How does a small protein grip a surface that offers both a strand's polar backbone and a cluster of tyrosine rings? Backbone groups need precisely aligned hydrogen bonds, while each tyrosine presents a greasy face and a polar tip. This is the problem posed by AF_1993, an uncharacterized protein from Archaeoglobus fulgidus.

Target: NYYYEANYDKELVAYDEGVFNDRVHFTSELLGPGTYRIIAGGTGIVEDIEIIDRSGNVVAKHEDTTNLLYGSSNSFVVRVNYAPPNPGEEYEATIEIYRYVEK

Starting binder: SKVRITIKIEADSPEEAKKLLREILKFALELARKLGITVRYRIKIEDGTIEIEIFVEAEDPEVAREFAKKIEQLAREIADQMGVKVEITIEVE

This is the structural model for those sequences.
């Protein structure tokens, strides 16, 4: 991560937060080609981070991280799925998406 | 046809590993542009090791395979020049 930070500027392209008690998801706008960092946070369960192509197809699903460094040579949408830690329990959810740009 | 190329980079320093990653990604994106194909990638960076997974989809299976071979060849060549160890796996889905 430090190498990317030293050689690239980082631009926040999406942010959202809220308090929920049911399953919710955050879906980004269509993101252009490039390298992105997707950070899903809060007190809820992050079930997965999905990558969706221009046609609406899920082309990747990441269940093993809440801090994903990902990129594409084409446009895509990010969808992050959240769930309460326990049924009906209130939780916080946050999403940050940064784009790396060459200096 | 879908191909996944996994390159695990182990170097003496994080800077060497990141340099190799940048060269590999730069080449992959350039080749993808020339061939008119889409590539996607995931990068994992932990404790001086870097892993990049490159996903390519092409209508012609041979194009996807040749893309993967060229990426592997470049990665091994640069790694050898730098004295950096790499482990490369190519999987067809």
């Amino acid at each position: 991560n430090y190498y990317y930070e030293a050689n690239y500027d980082k631009e926040l392209v999406a942010y959202d937060e809220g308090v929920f008690n049911d399953r919710v998801h955050f879906t980004s706008e269509l993101l252009g080609p490039g390298t992105y960092r997707i950070i899903a946070g809060g007190t809820g369960i992050v079930e997965d981070i999905e990558i969706i192509d221009r046609s609406g197809n899920v082309v990747a699903k990441h269940e093993d991280t809440t801090n994903l460094l990902y990129g594409s040579s084409n446009s895509f949408v990010v969808r992050v799925n959240y769930a309460p830690p326990n049924p009906g329990e209130e939780y916080e959810a946050t999403i940050e998406i940064y784009r790396y740009v060459e200096k | 046809s879908k191909v996944r190329i996994t390159i695990k980079i182990e170097a003496d320093s994080p800077e060497e590993a990141k340099k190799l990653l940048r060269e590999i990604l730069k080449f992959a994106l350039e080749l993808a542009r020339k061939l008119g194909i889409t590539v996607r990638y995931r990068i994992k960076i932990e404790d001086g090791t870097i892993e990049i997974e490159i996903f390519v989809e092409a209508e012609d299976p041979e194009v996807a395979r040749e893309f993967a071979k060229k990426i592997e060849q470049l990665a091994r060549e640069i790694a050898d020049q730098m004295g950096v160890k790499v482990e490369i796996t190519i999987e067809v889905e």

Every structure and effect described here comes from computation, not measurement.

The binder's second strand pairs with the target's backbone: Val39, Tyr41 and Ile43 hydrogen-bond to target Ser73, Gly71 and Leu69, respectively. Its first helix reaches target Tyr3. Each variant alters the template, the best binder so far, and residues belong to the binder unless marked as the target's.

## Position 41

What does Tyr41→Leu do in the middle of the pairing strand?

Prediction: Computed binding goes down sharply, and the template stays. Tyr41 hydrogen-bonds to target Thr35 and rests against target Thr35, Gly71 and Ser72. With leucine, no reliable bound arrangement emerges, suggesting that the ring, its hydroxyl or both anchor the strand.

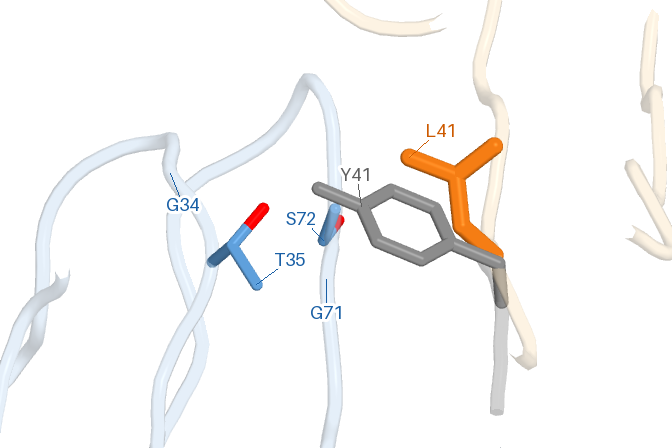
Tyr41→Leu, with the old side chain gray, the new one orange, and target Gly34, Thr35, Gly71 and Ser72 blue. Each close-up shows one of several predicted models, with close polar atoms joined by dashes; the text follows the consensus of the predictions, so the two can differ.

## Positions 22 and 38

How does Arg22→Glu in the first helix fare alongside Thr38→Arg in the pairing strand?

Prediction: The pair ranks worse and is dropped. Arg22 only grazes target Tyr3, whereas Glu22 hydrogen-bonds to target Tyr8. Arg38 lies against target Asn74 without threonine's hydrogen bond, and its long, charged side chain may suit that spot poorly.

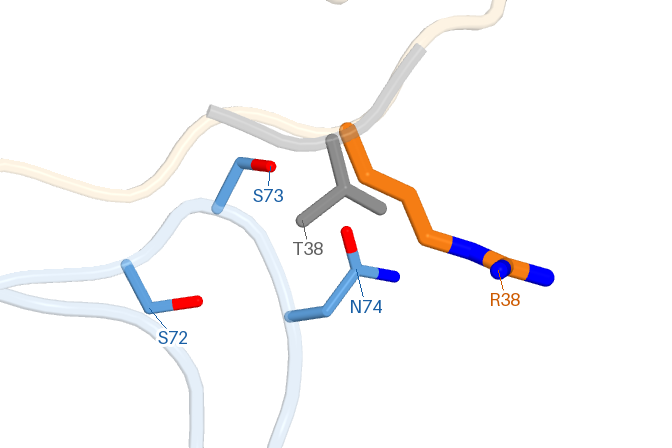
Thr38→Arg beside target Ser72, Ser73 and Asn74.

## Positions 22 and 53

What if Arg22→Glu comes with Glu53→Arg, on the third strand?

Prediction: This variant ranks slightly better and becomes the template. Glu22 leans on target Tyr8 and hydrogen-bonds to it, as suits a carboxylate near a phenol, while Leu21 gains contact with target Tyr4. Position 53 has no lasting contact either way, so Glu22 probably helps, and Arg38 was probably the earlier liability.

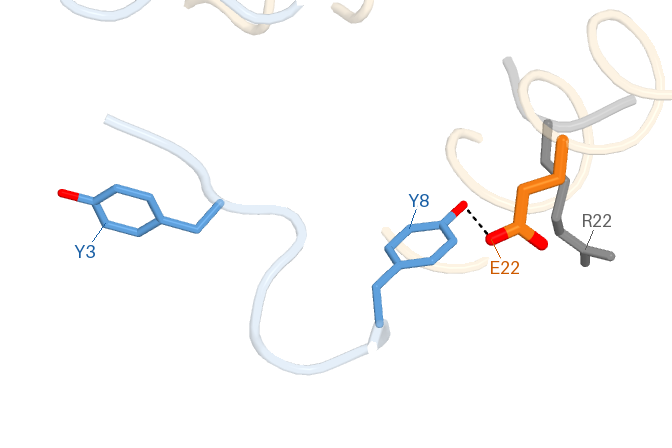
Arg22→Glu with target Tyr3 and Tyr8.

## Positions 21 and 53

Does Leu21→Phe in the first helix, with Arg53→Glu, shift the balance?

Prediction: The ranking hardly moves, so neither is kept. Phenylalanine meets target Tyr4 just as leucine does, finding no additional partner, and position 53 stays out of the interface.

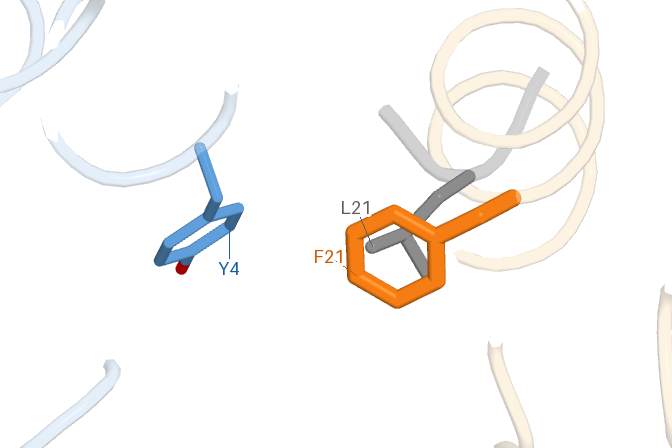
Leu21→Phe next to target Tyr4.

## Positions 53 and 55

What follows from Arg53→Glu and Phe55→Tyr, both on the third strand?

Prediction: They are predicted to be tolerated, without displacing the template. Neither position engages the target. Contacts shift elsewhere, with Arg40 gaining a hydrogen bond to target Tyr70 and Glu22 nearing the like charge of target Glu102, to no net effect.

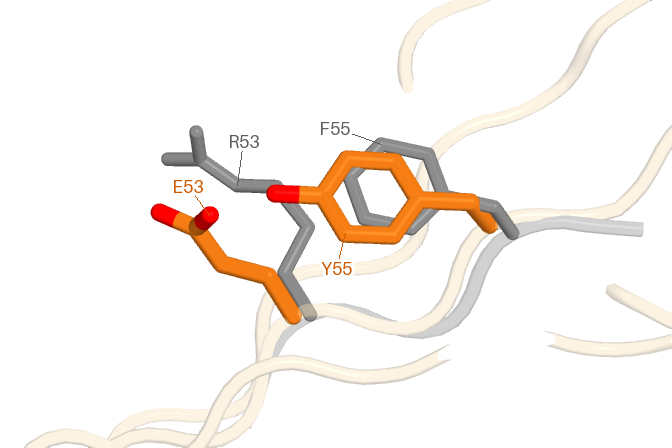
Arg53→Glu and Phe55→Tyr, with no target residue near enough to draw.

## Positions 47, 49 and 53

How about Asp47→Asn in a loop, plus Thr49→Lys and Arg53→Glu on the third strand?

Prediction: Computed binding stays about level, and the template stands. None of these positions holds a target contact before or after, which may explain why their charges matter little.

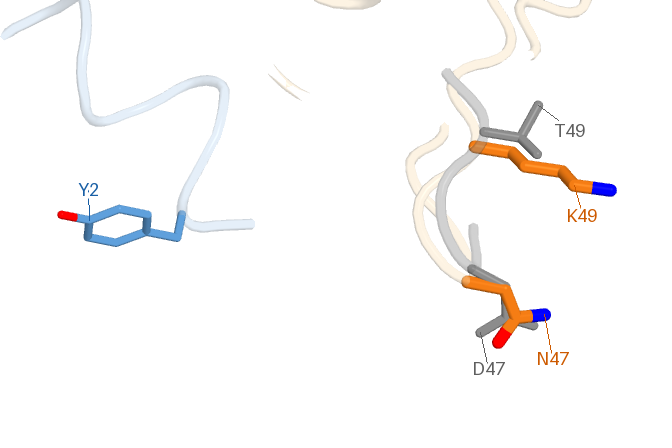
Asp47→Asn and Thr49→Lys with target Tyr2.

## Positions 29 and 53

What happens when Leu29→Met in the first helix accompanies Arg53→Glu?

Prediction: The pair is predicted to be slightly advantageous, and both enter the template. Leucine touches target Ser73, while the longer, flexible methionine also reaches target Ser72. That reach is the likelier cause, since position 53 still has no partner.

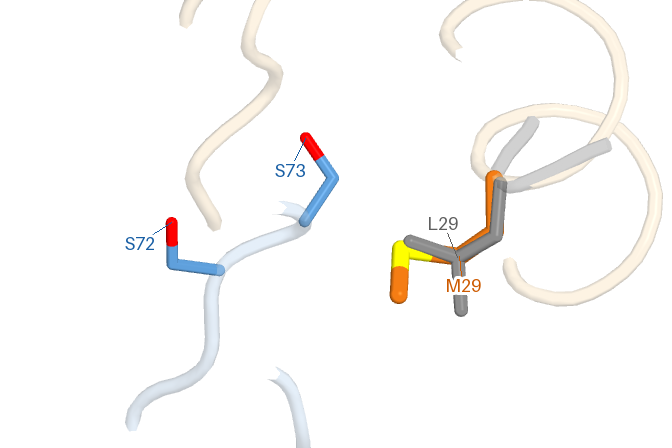
Leu29→Met beside target Ser72 and Ser73.

## Positions 18, 40 and 42

Where do Lys18→Tyr in the helix and Arg40→Ile and Arg42→Ser in the pairing strand lead?

Prediction: Together they are predicted to be severely damaging, and all are discarded. Tyr18 keeps lysine's contact with target Tyr3 but trades target Asn7 and Tyr8 for target Asn1 and Tyr4. Ile40 still covers target Val59 and Tyr70. Ser42 loses arginine's salt bridge to target Asp64 and only brushes target His62 and Leu68. That loss is a plausible cause, though no change is isolated.

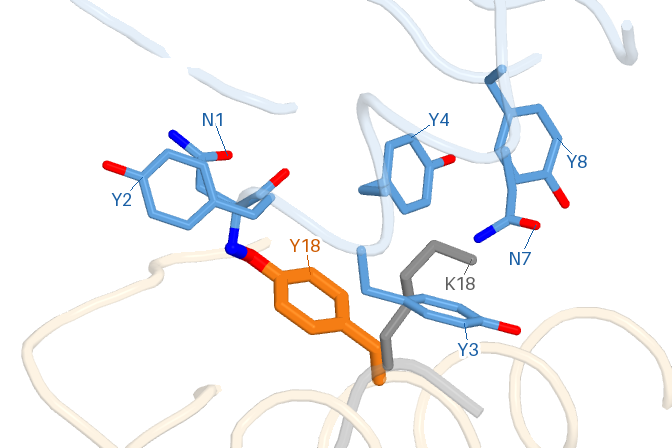
Lys18→Tyr among target Asn1, Tyr3, Tyr4, Asn7 and Tyr8.

## Positions 29 and 45

What comes of Met29→Leu with Ile45→Phe, farther along the pairing strand?

Prediction: The variant ranks about the same and is set aside. Phe45 settles against target Asn1, Tyr4 and Leu69, which isoleucine only skims, while Leu29 gives up target Ser72. The effects may cancel, or both may be small.

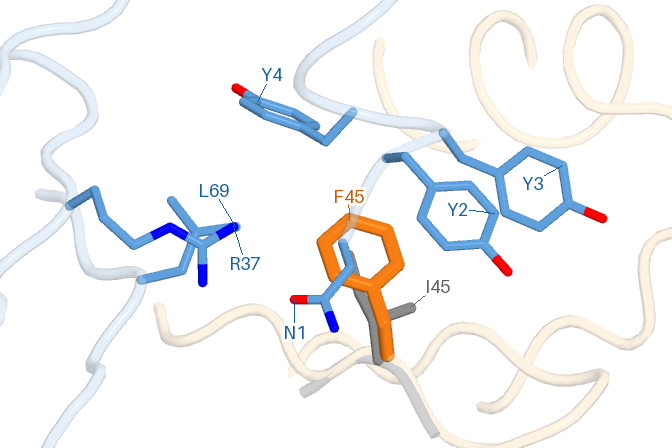
Ile45→Phe amid target residues including Asn1, Tyr4 and Leu69.

## Positions 18, 29 and 38

How does the template respond to Lys18→Leu, Met29→Leu and Thr38→Ile?

Prediction: This variant is predicted to bind better and takes over as template. Leu18 retains lysine's contacts with target Tyr3, Asn7 and Tyr8 and adds target Tyr4, so a nonpolar side chain may suit these rings. Leu29 releases target Ser72, and Ile38 touches target Asn74 without the former hydrogen bond. The credit belongs to the combination.

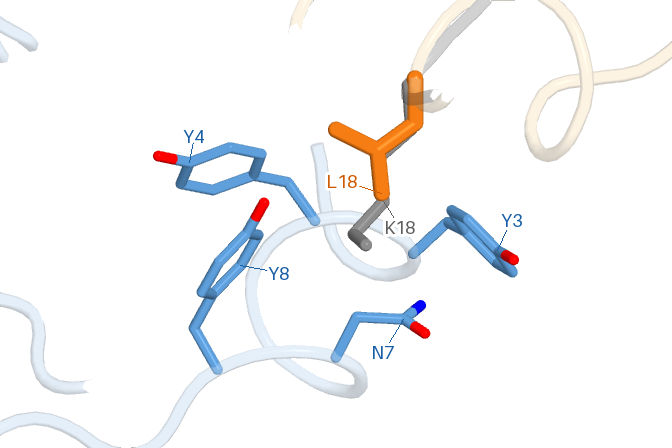
Lys18→Leu among target Tyr3, Tyr4, Asn7 and Tyr8.

## Positions 19, 26 and 38

Do Lys19→Arg and Lys26→Arg in the helix, with Ile38→Thr, make a difference?

Prediction: Computed binding is essentially unchanged, and none is adopted. Neither helix position engages the target. Thr38 replaces packing against target Asn74 with a hydrogen bond, apparently an even trade, which points to Leu18 as the source of the preceding gain.

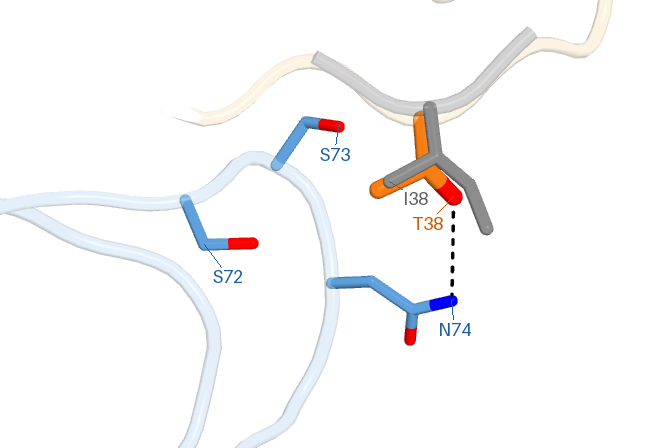
Ile38→Thr near target Ser72, Ser73 and Asn74.

## Positions 18 and 19

What about the neighboring changes Leu18→Phe and Lys19→Arg?

Prediction: They roughly match the template in silico, so it stays. Phe18 meets target Tyr3, Tyr4, Asn7 and Tyr8, as leucine does, and Arg19 finds no partner. The cluster seems to accept either hydrophobic shape.

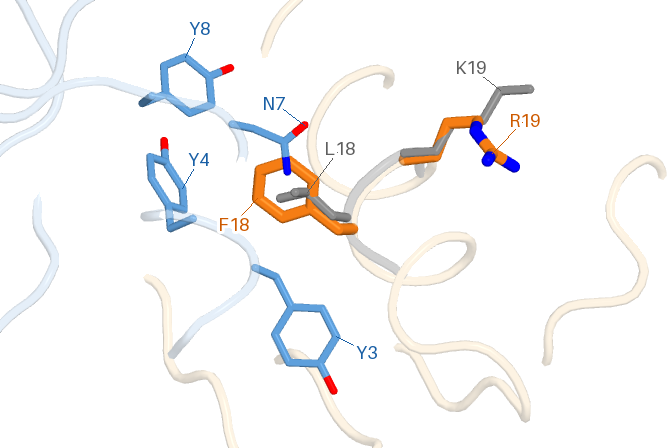
Leu18→Phe and Lys19→Arg with target Tyr3, Tyr4, Asn7 and Tyr8.

## Position 14

How does Pro14→Tyr play out, early in the first helix?

Prediction: It is predicted to be tolerated but is not retained. Both side chains rest on target Tyr3. Elsewhere, Tyr41 gains a hydrogen bond to the backbone of target Gly34 and Glu22 loses its bond to target Tyr8, shifts that may offset each other.

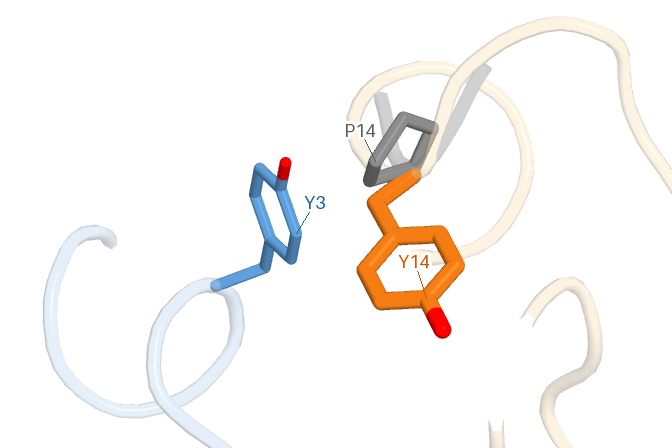
Pro14→Tyr beside target Tyr3.

## Position 10

Does Glu10→Thr, on the first strand, matter?

Prediction: The ranking holds steady, as does the template. Neither side chain maintains contact with the target, so this charge appears dispensable.

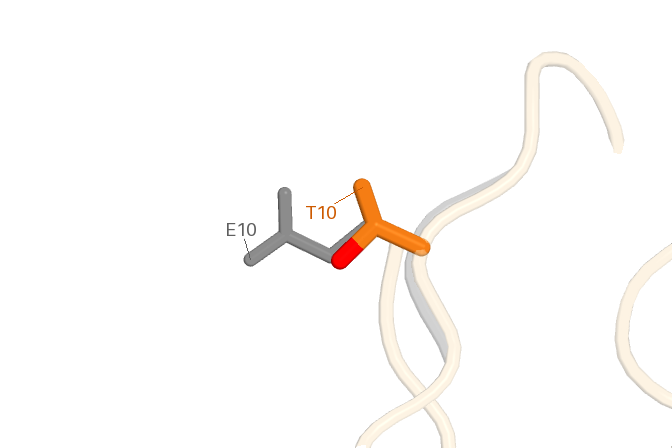
Glu10→Thr, with no target residue close enough to show.

## Positions 38, 39 and 50

What results from Ile38→Phe and Val39→Ile in the pairing strand, plus Ile50→Phe in the third?

Prediction: The variant ranks level with the template, which remains. Phe38 adds target Ser73 to its contact with target Asn74. Ile39 preserves valine's bonds to target Ser73, presumably because they use the binder's backbone. Phe50 makes no lasting contact here.

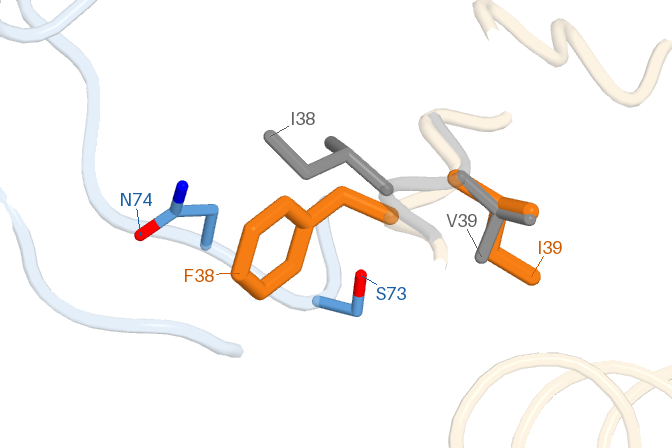
Val39→Ile and Ile38→Phe alongside target Ser73 and Asn74.

## Positions 18, 48 and 50

And if Leu18→Phe and Ile50→Phe come with Gly48→Asp in the loop?

Prediction: The variant outperforms the template in silico and replaces it. Phe18 contacts target Tyr3, Tyr4 and Asn7, letting go of target Tyr8. Phe50 reaches target Tyr3, which Ile50 does not, and Ile43 picks up target Tyr4. Neither phenylalanine brought a gain in its earlier variant, so the rings may cooperate. Asp48 has no target partner, but an effect on the loop cannot be excluded.

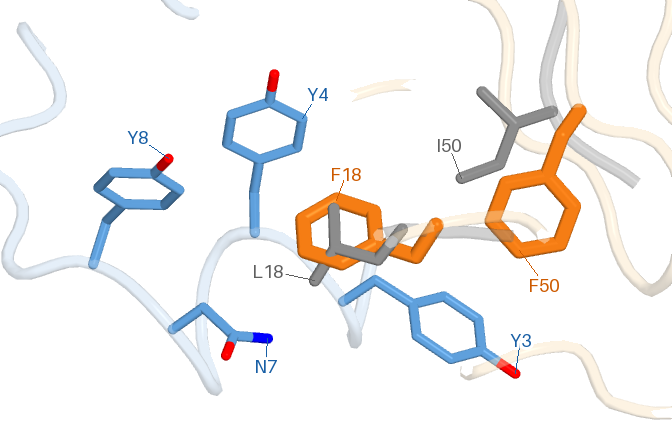
Leu18→Phe and Ile50→Phe with target Tyr3, Tyr4, Asn7 and Tyr8.

## Positions 38 and 39

How do Ile38→Phe and Val39→Ile behave on this template?

Prediction: Computed binding scarcely changes, and neither is carried forward. Phe38 rests on target Asn74, as isoleucine does. The backbone at position 39 keeps its bonds to target Ser73 and adds one to target Ser72, yet the extra contact is not reflected in the ranking.

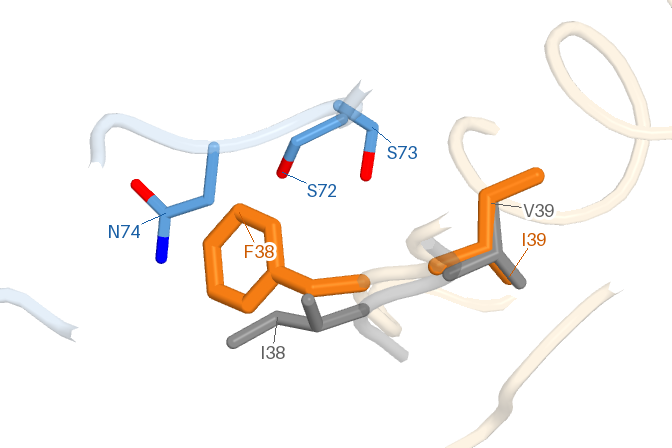
Val39→Ile and Ile38→Phe beside target Ser72, Ser73 and Asn74.

## What the target wants

The best design overall carries Lys18→Phe, Arg22→Glu, Thr38→Ile, Gly48→Asp and Ile50→Phe. It is predicted to bind far better than the start, through a confidently modelled interface.

Final binder: SKVRITIKIEADSPEEAFKLLEEILKFALELARKLGIIVRYRIKIEDDTFEIEIFVEAEDPEVAREFAKKIEQLAREIADQMGVKVEITIEVE

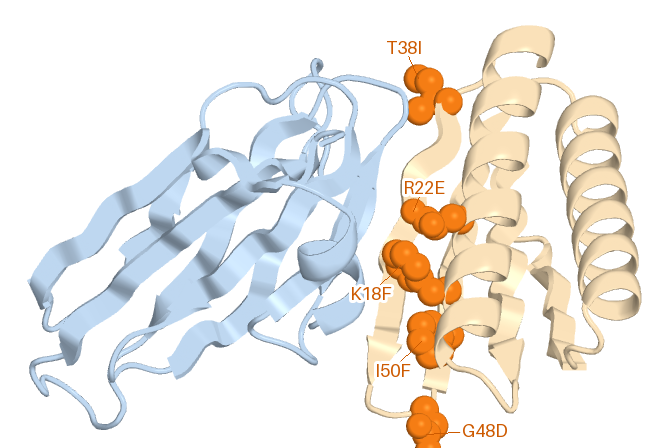
The final complex, with the target pale blue, the binder pale orange and side chains that differ from the start as orange spheres.

The predictions favor a strand whose backbone pairs with the target at positions 39, 41 and 43. It carries Tyr41 against target Gly34 and Thr35, Arg40 across target Val59 and Tyr70, and Arg42 reaching target His62 and Asp64. Around the target's helical tyrosines, they favor leucine or phenylalanine at 18, best of all Phe18 together with Phe50 and Asp48, plus a hydrogen-bond acceptor such as Glu22 for target Tyr8.

Position 38 accepts threonine, isoleucine or phenylalanine, position 29 accepts leucine or methionine, and charge changes away from the interface generally do little. The predictions argue against leucine at 41, probably against arginine at 38, and against giving up both strand arginines while placing tyrosine at 18.